# Editing a minibinder against ThiS

The target is the thiamine biosynthesis protein ThiS from Shewanella.

Target sequence: MESVNIYINDEPLTISSSQSFKALVDGQGVKIKSVALVCNSVLVPRAAWQERCCKEGDKIEIFSVVAGG

Starting binder: HRFEARRRRAAEEQKAELLEVLQNHAEEIRERLRRRHHHNGRELERRIDEMLRRMEQVPPAEALKVFRRIVEEFRAIIAEIEAAQ

Backbone model:
């Protein structure tokens, strides 16, 4: 599997090209119901997180108020 | 015609998801206020309610922009609650 270079909240990160948005959110240690995920300025609906994976250069914002600071 | 209706429905669903996220956080903040008996708690709850009403009334096209602003406001309220220790 190849890796892709993405940005999460403006910070660069390299991940597997097969890693889903769901796995990405789980790695942030936040409650799923308290998270909004935005990719390239478009909301990624929660129902799509399990099946969608990041692409090279994706700009991701993970919004959570309480995610451990 | 048909594409426009689908786009409108999708945008409304996205707004509803954003609102749900805010409502979950609002509940958590309200619980923190009750536990702390914060001297400004009534005003902070009023601000939370106003922001939720604003999000409910915003057009779906503006929902993400308003959502981002409300998240910053909720973070500021939590910081104020924590600083009152």
């Amino acid at each position: 599997m190849e890796s892709v270079n993405i940005y999460i909240n403006d910070e660069p990160l390299t991940i597997s090209s097969s890693q889903s948005f769901k796995a990405l959110v789980d790695g942030q240690g936040v409650k799923i119901k308290s998270v909004a995920l935005v990719c390239n300025s478009v909301l990624v609906p929660r129902a799509a997180w399990q099946e969608r994976c990041c692409k090279e250069g994706d700009k991701i914002e993970i919004f959570s108020v309480v995610a451990g600071g | 015609h048909r594409f426009e209706a689908r786009r409108r429905r999708a945008a409304e669903e996205q707004k509803a998801e954003l609102l749900e996220v805010l409502q979950n956080h609002a509940e958590e903040i309200r619980e923190r206020l009750r536990r702390r008996h914060h001297h400004n708690g009534r005003e902070l709850e009023r601000r939370i309610d106003e922001m939720l009403r604003r999000m409910e009334q915003v057009p779906p096209a503006e929902a993400l922009k308003v959502f981002r602003r409300i998240v910053e406001e909720f973070r500021a309220i939590i910081a104020e609650i924590e600083a009152a220790q």

Nothing was tested at the bench, so all structures and binding effects here are model predictions.

Design 1. Q14Y+E20D+V21A+N24M changed helix 1 of the starting binder, the first template. Q14 touched target L43, E20 formed a salt bridge with R46, V21 lay against S34 and V35, and N24 hydrogen-bonded to the K33 backbone. With these edits in place, predicted binding fell. The complex was too uncertain to assign new contacts or single out a cause.

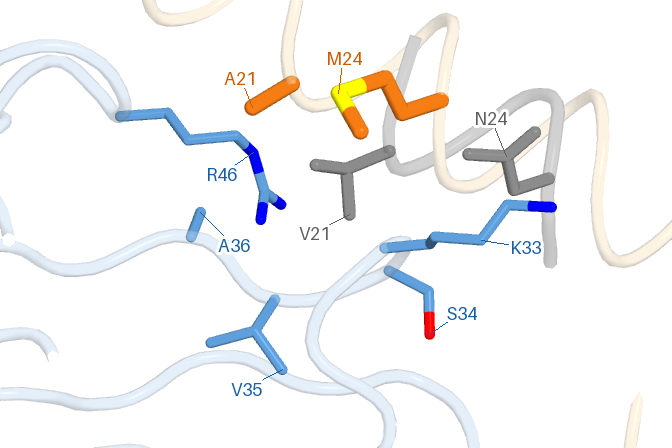
V21A and N24M near target K33, S34, V35 and R46, with old side chains gray, new ones orange and target residues blue. These views use one predicted model apiece and draw its polar contacts as dashes; some don't hold up in repeat predictions, and the text doesn't count them.

Design 2. E20Q removed the charge that paired with target R46. Carrying it, the binder was predicted to bind about as well as the template. Q20 held no steady contact, suggesting that this salt bridge contributed little. The template kept E20.

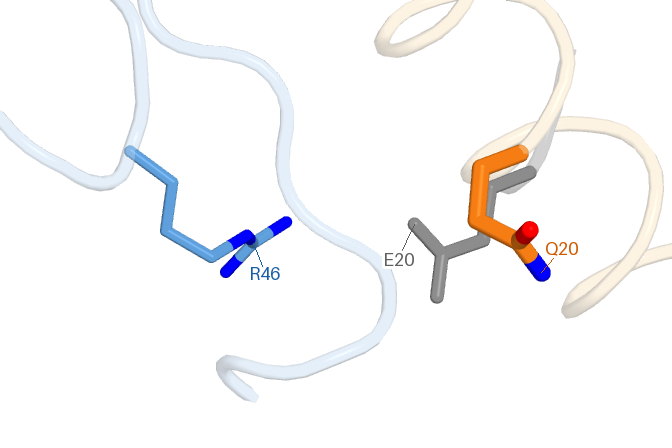
E20Q beside target R46.

Design 3. E17S+E28D+R68T+F74S spanned helices 1 and 3. E17 touched target L43, P45 and R46 and bonded to the R46 backbone. E28 paired with K31, R68 paired with E61 and touched F63, and F74 met V65. The set likely disfavored complex formation and was dropped. No reliable placement emerged, though shortening all these side chains may have removed too much contact surface.

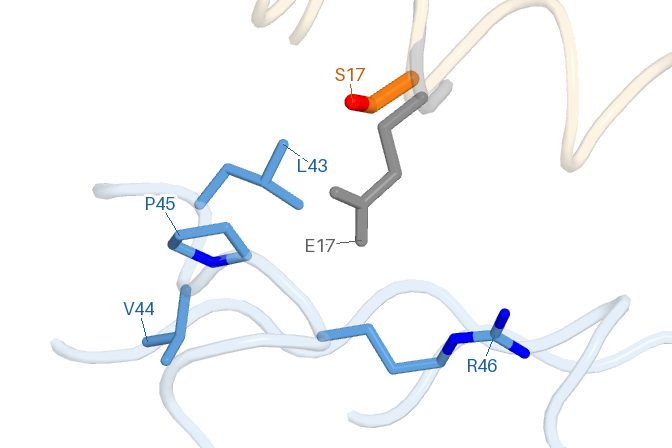
E17S with target L43, V44, P45 and R46.

Design 4. L18W+N24K+L64M+V71L replaced binder residues touching target L43, the K33 backbone, V38 and V65, respectively. With these edits, predicted binding fell sharply. The model could not settle on a binding position, so crowding by the larger side chains is only a guess.

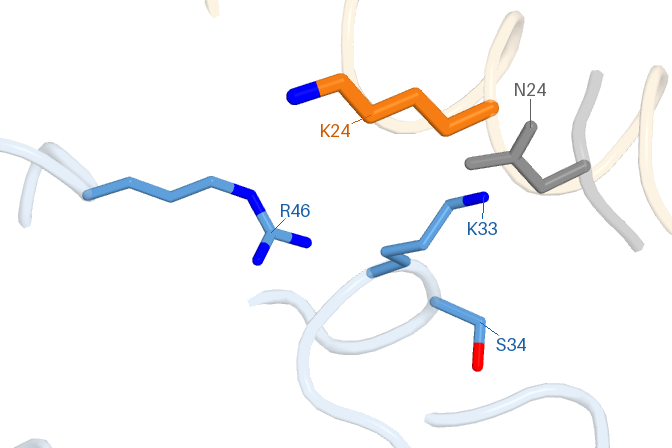
N24K near target K33, S34 and R46.

Design 5. I78W enlarged a helix 3 residue that only grazed target V65 and V66. This binder was expected to bind much like the template, which stayed. W78 rested against both valines, and binder E28 gained a hydrogen bond to S34. However, the E20–R46 bridge, H25's contact with V66 and V71's with V65 disappeared, perhaps cancelling the gains.

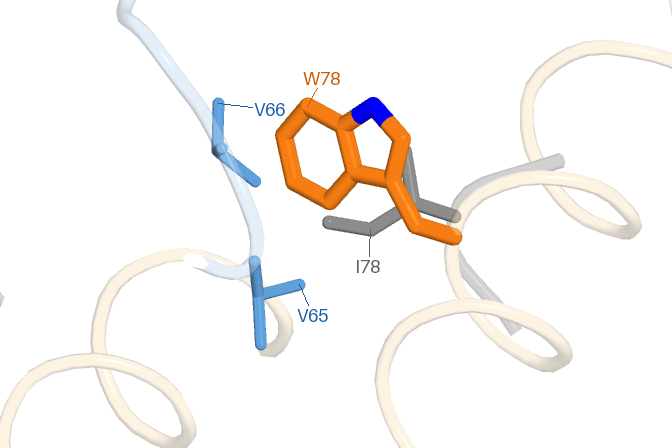
I78W beside target V65 and V66.

Design 6. H25N altered a helix 1 residue that bonded to the backbones of target S34 and V65 and touched S34, V65 and V66. The edit likely favored complex formation, and this design became the template. N25 kept both hydrogen bonds and the V65 contact, while binder V21 gained contact with A36. The smaller amide may have satisfied the same backbone groups while letting the helix sit more snugly.

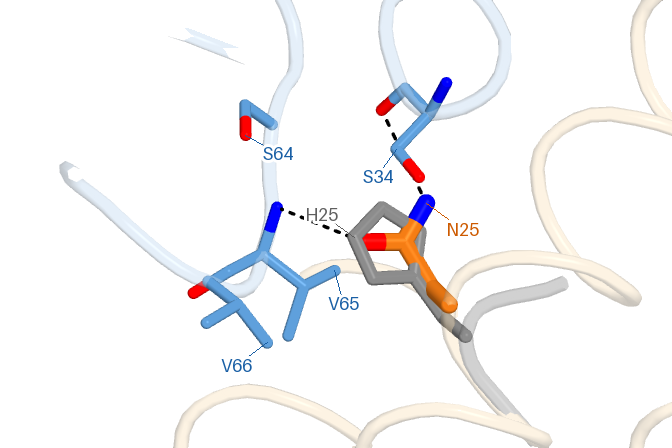
H25N among target S34, S64, V65 and V66.

Design 7. Q14E+L18E put acids at two helix 1 positions touching target L43. With the pair in place, computed binding fell. Both glutamates still reached L43, but the E20–R46 bridge was lost. Pressing charge against a hydrophobic side chain is costly, which plausibly counted against E18, although neither edit was tested alone.

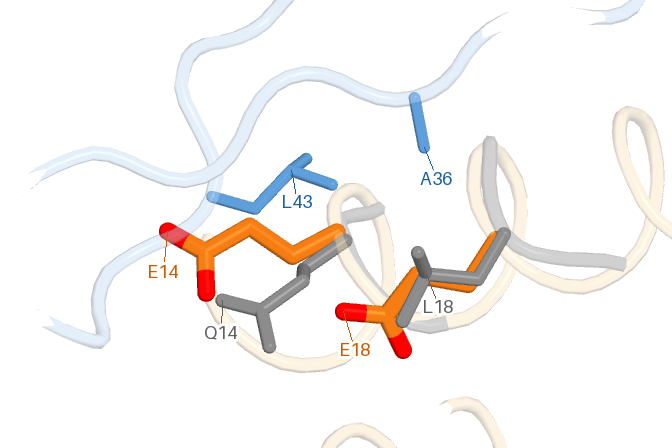
L18E and Q14E near target A36 and L43.

Design 8. L18D+E20R+V21L+R68L changed the binder's contacts with target L43 (from L18), R46 (E20), S34 through A36 (V21), and E61 and F63 (R68). Carrying these edits, the binder was predicted to bind far worse than the template. Its placement was unresolved. An acid beside L43, a positive charge facing R46 and the loss of E61's partner were all possible liabilities.

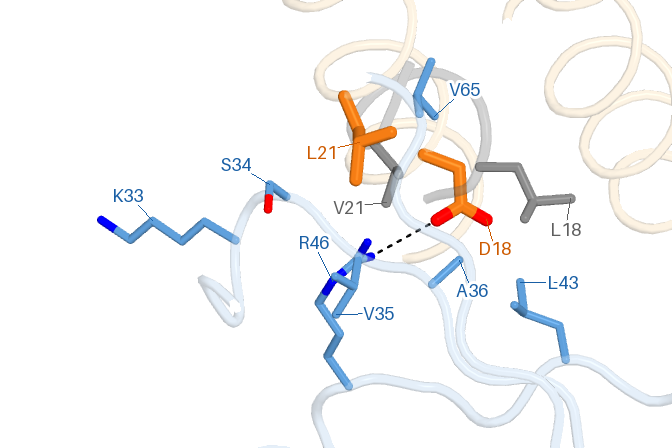
V21L and L18D near target S34, V35, A36 and L43.

Design 9. E17R reversed the charge of the helix 1 residue that touched target L43 and P45 and bonded to the R46 backbone. It likely disfavored complex formation and was not kept. R17 retained only the L43 contact. Elsewhere, binder Q14 gained a bond to the L43 backbone and L64 reached S41, while V71 left V65. Arginine probably failed because it cannot accept a backbone hydrogen bond as glutamate can, and it brings like charge near R46.

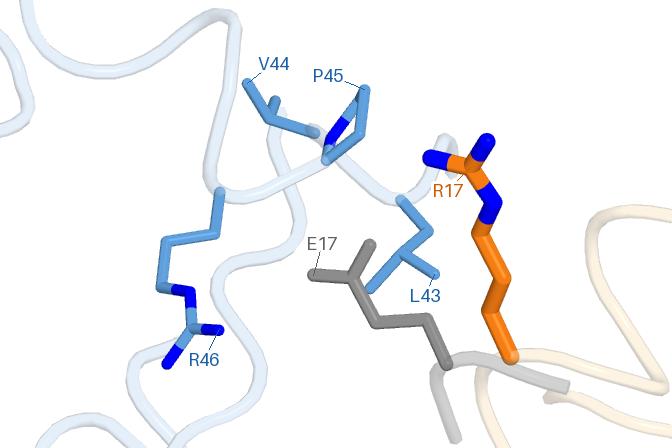
E17R with target L43, V44, P45 and R46.

Design 10. R75K changed a helix 3 residue that bonded to the target S64 backbone and leaned on V65. With lysine there, predicted binding stayed about level, and the template kept R75. K75 still touched V65, but the S64 bond vanished, as did binder N25's bond to V65. Neither seemed essential.

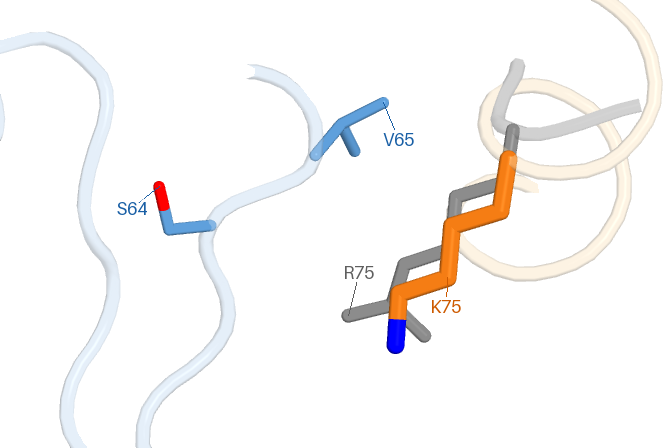
R75K beside target S64 and V65.

Design 11. E20W+N25I+L64Y+F74Y replaced the binder's partners for target R46 (E20), the S34 and V65 backbones (N25), V38 (L64) and V65 (F74). This binder was expected to bind worse than the template. W20 lay against K33 and R46, and Y64 added contact with F63 and a hydrogen bond to E61. But I25 touched S34 and V65 without bonding to them, Y74 only brushed V65, and binder V71 lost it. Unsatisfied backbone groups and looser packing around V65 may have outweighed the additions.

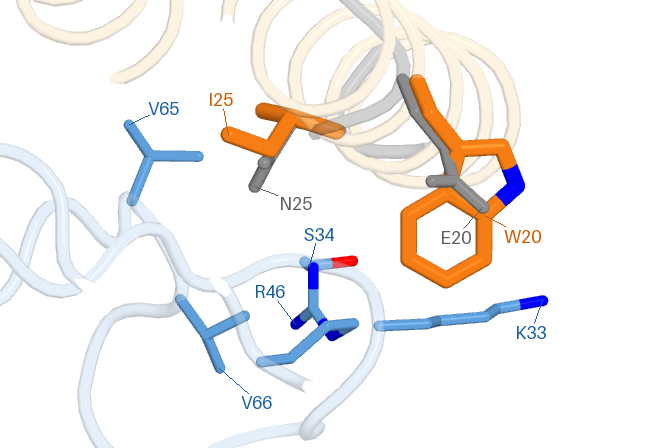
N25I and E20W near target K33, S34, R46 and V65.

Design 12. Q14D+L18F revisited the helix 1 pair touching target L43. Together they likely favored complex formation, giving a new template. D14 still met L43, while F18 spanned A36, V38 and L43. Binder L64 also reached S41, though N25 lost its bond to V65. The phenyl ring's wider coverage of this hydrophobic patch was a plausible reason, but the edits were not separated.

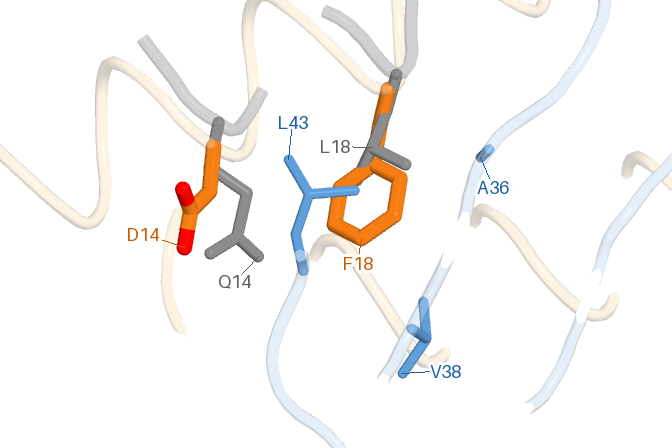
L18F and Q14D against target A36, V38 and L43.

Design 13. V21H+E28R+I29N+I78F altered binder V21, against target S34 through A36; E28, paired with K31; I29, which had no steady contact; and I78, against V66. With these in place, predicted binding dropped steeply. H21 lost S34, R28 left K31 and only skimmed S34, N29 stayed unengaged, and F78 kept V66. The links from binder E17 and E20 to R46 and from N24 to K33 also broke. Bulk at 21 and repulsion from K31 may have dislodged helix 1.

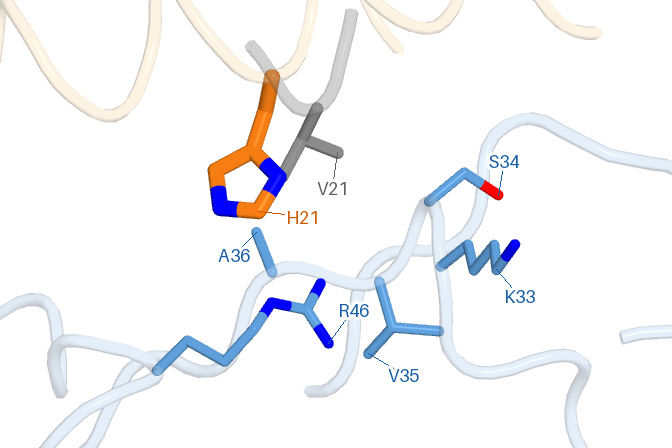
V21H near target K33, S34, V35, A36 and R46.

Design 14. R68K swapped the helix 3 residue that paired with target E61 and rested on F63. Carrying it, the binder was modelled to bind like the template, which was retained. K68 preserved both interactions, although binder V71 lost a contact with F63. Either long, positive side chain apparently served.

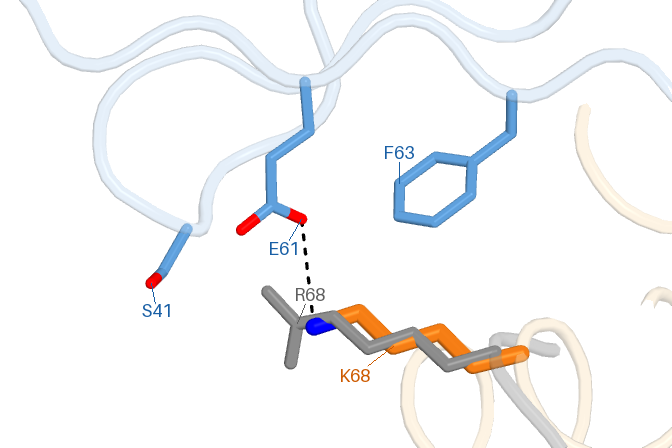
R68K with target S41, E61 and F63.

Design 15. D14A+L64F changed binder D14, touching target L43, and L64, touching V38 and S41. The pair likely left complex formation largely unaffected and was not adopted. A14 still met L43, and F64 added F63 to its contacts. Unless the effects cancelled, neither the acid at 14 nor extra bulk at 64 mattered much.

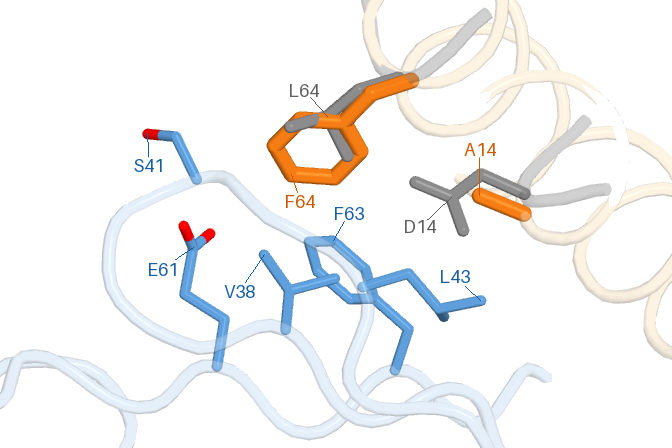
L64F and D14A near target V38, S41, L43 and F63.

Design 16. E17D+V21I+F74L+R75Y changed the binder's contacts with target L43, P45 and R46 (E17), S34 through A36 (V21), V65 (F74), and S64 and V65 (R75). With these edits, computed binding fell a long way. D17 kept only L43, and Y75 lost the S64 bond. I21, L74 and Y75 maintained the packing, while binder N25 gained a bond to V66 and I78 reached V65. Aspartate was possibly too short to reach the R46 backbone, echoing the loss in design 9, though the other edits could also have contributed.

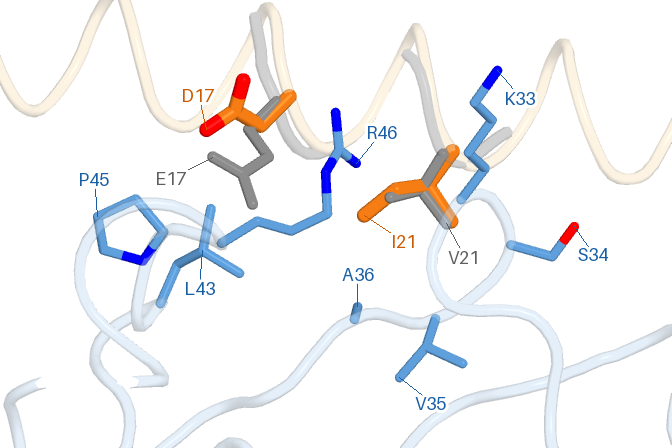
V21I and E17D near target S34, V35, A36, L43, P45 and R46.

Design 17. A10R+E28D+F74M+I78H changed binder A10, in helix 1 without steady contact; E28, paired with target K31; F74, against V65; and I78, against V66. Carrying them, the binder was predicted to bind better than the template and replaced it. R10 grazed V42 and L43, M74 and H78 kept their valine contacts, and D28 held K31 while adding a hydrogen bond to S34. Binder N25 regained its V65 bond. This fuller polar network may explain the gain, but no edit can be credited alone, and E28D had also appeared in the rejected design 3.

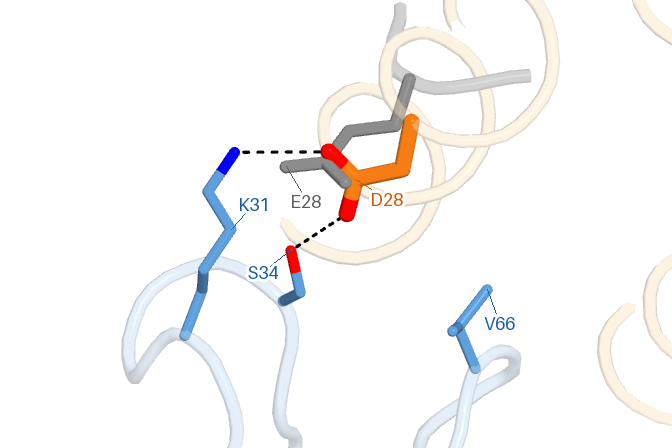
E28D with target K31, S34 and V66.

Design 17 was the best overall, with a confidently modelled interface and far better predicted binding than the start. It carried A10R+Q14D+L18F+H25N+E28D+F74M+I78H.

Final binder: HRFEARRRRRAEEDKAEFLEVLQNNAEDIRERLRRRHHHNGRELERRIDEMLRRMEQVPPAEALKVFRRIVEEMRAIHAEIEAAQ

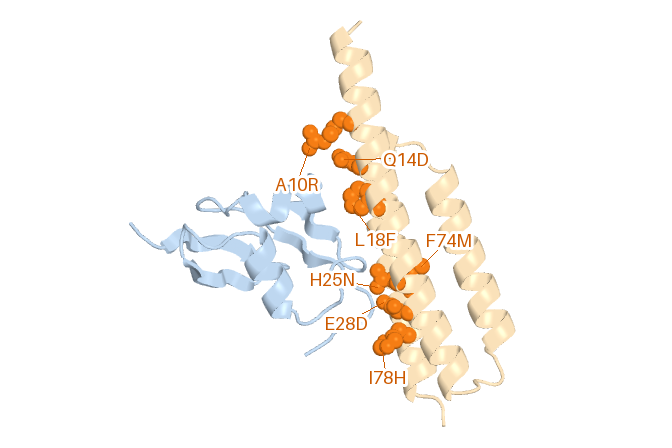
The final complex, with the target pale blue, the binder pale orange and side chains that differ from the start as orange spheres.

The predictions favor a binder that covers the hydrophobic surface of ThiS while hydrogen-bonding to its exposed backbone. On helix 1, that means glutamate at 17 for the R46 backbone and a compact amide at 25 for the S34 and V65 backbones, the two preferences best supported by single edits. Combined edits point to phenylalanine at 18 over A36, V38 and L43, valine at 21 against S34 through A36, asparagine at 24 for K33, and an acid at 28 for K31.

On helix 3, the favored design places nonpolar residues at 64, 67, 71 and 74 against target A36, V38, F63 and V65, with histidine at 78 against V66. Arginine or lysine at 68 can pair with E61. Binder positions 14, 20, 75 and 78 appear to allow some variety.

The predictions argue against arginine at 17 and, less directly, against a shorter side chain there, acids at 18, extra bulk at 21, a nonpolar residue at 25 and positive charge at 28.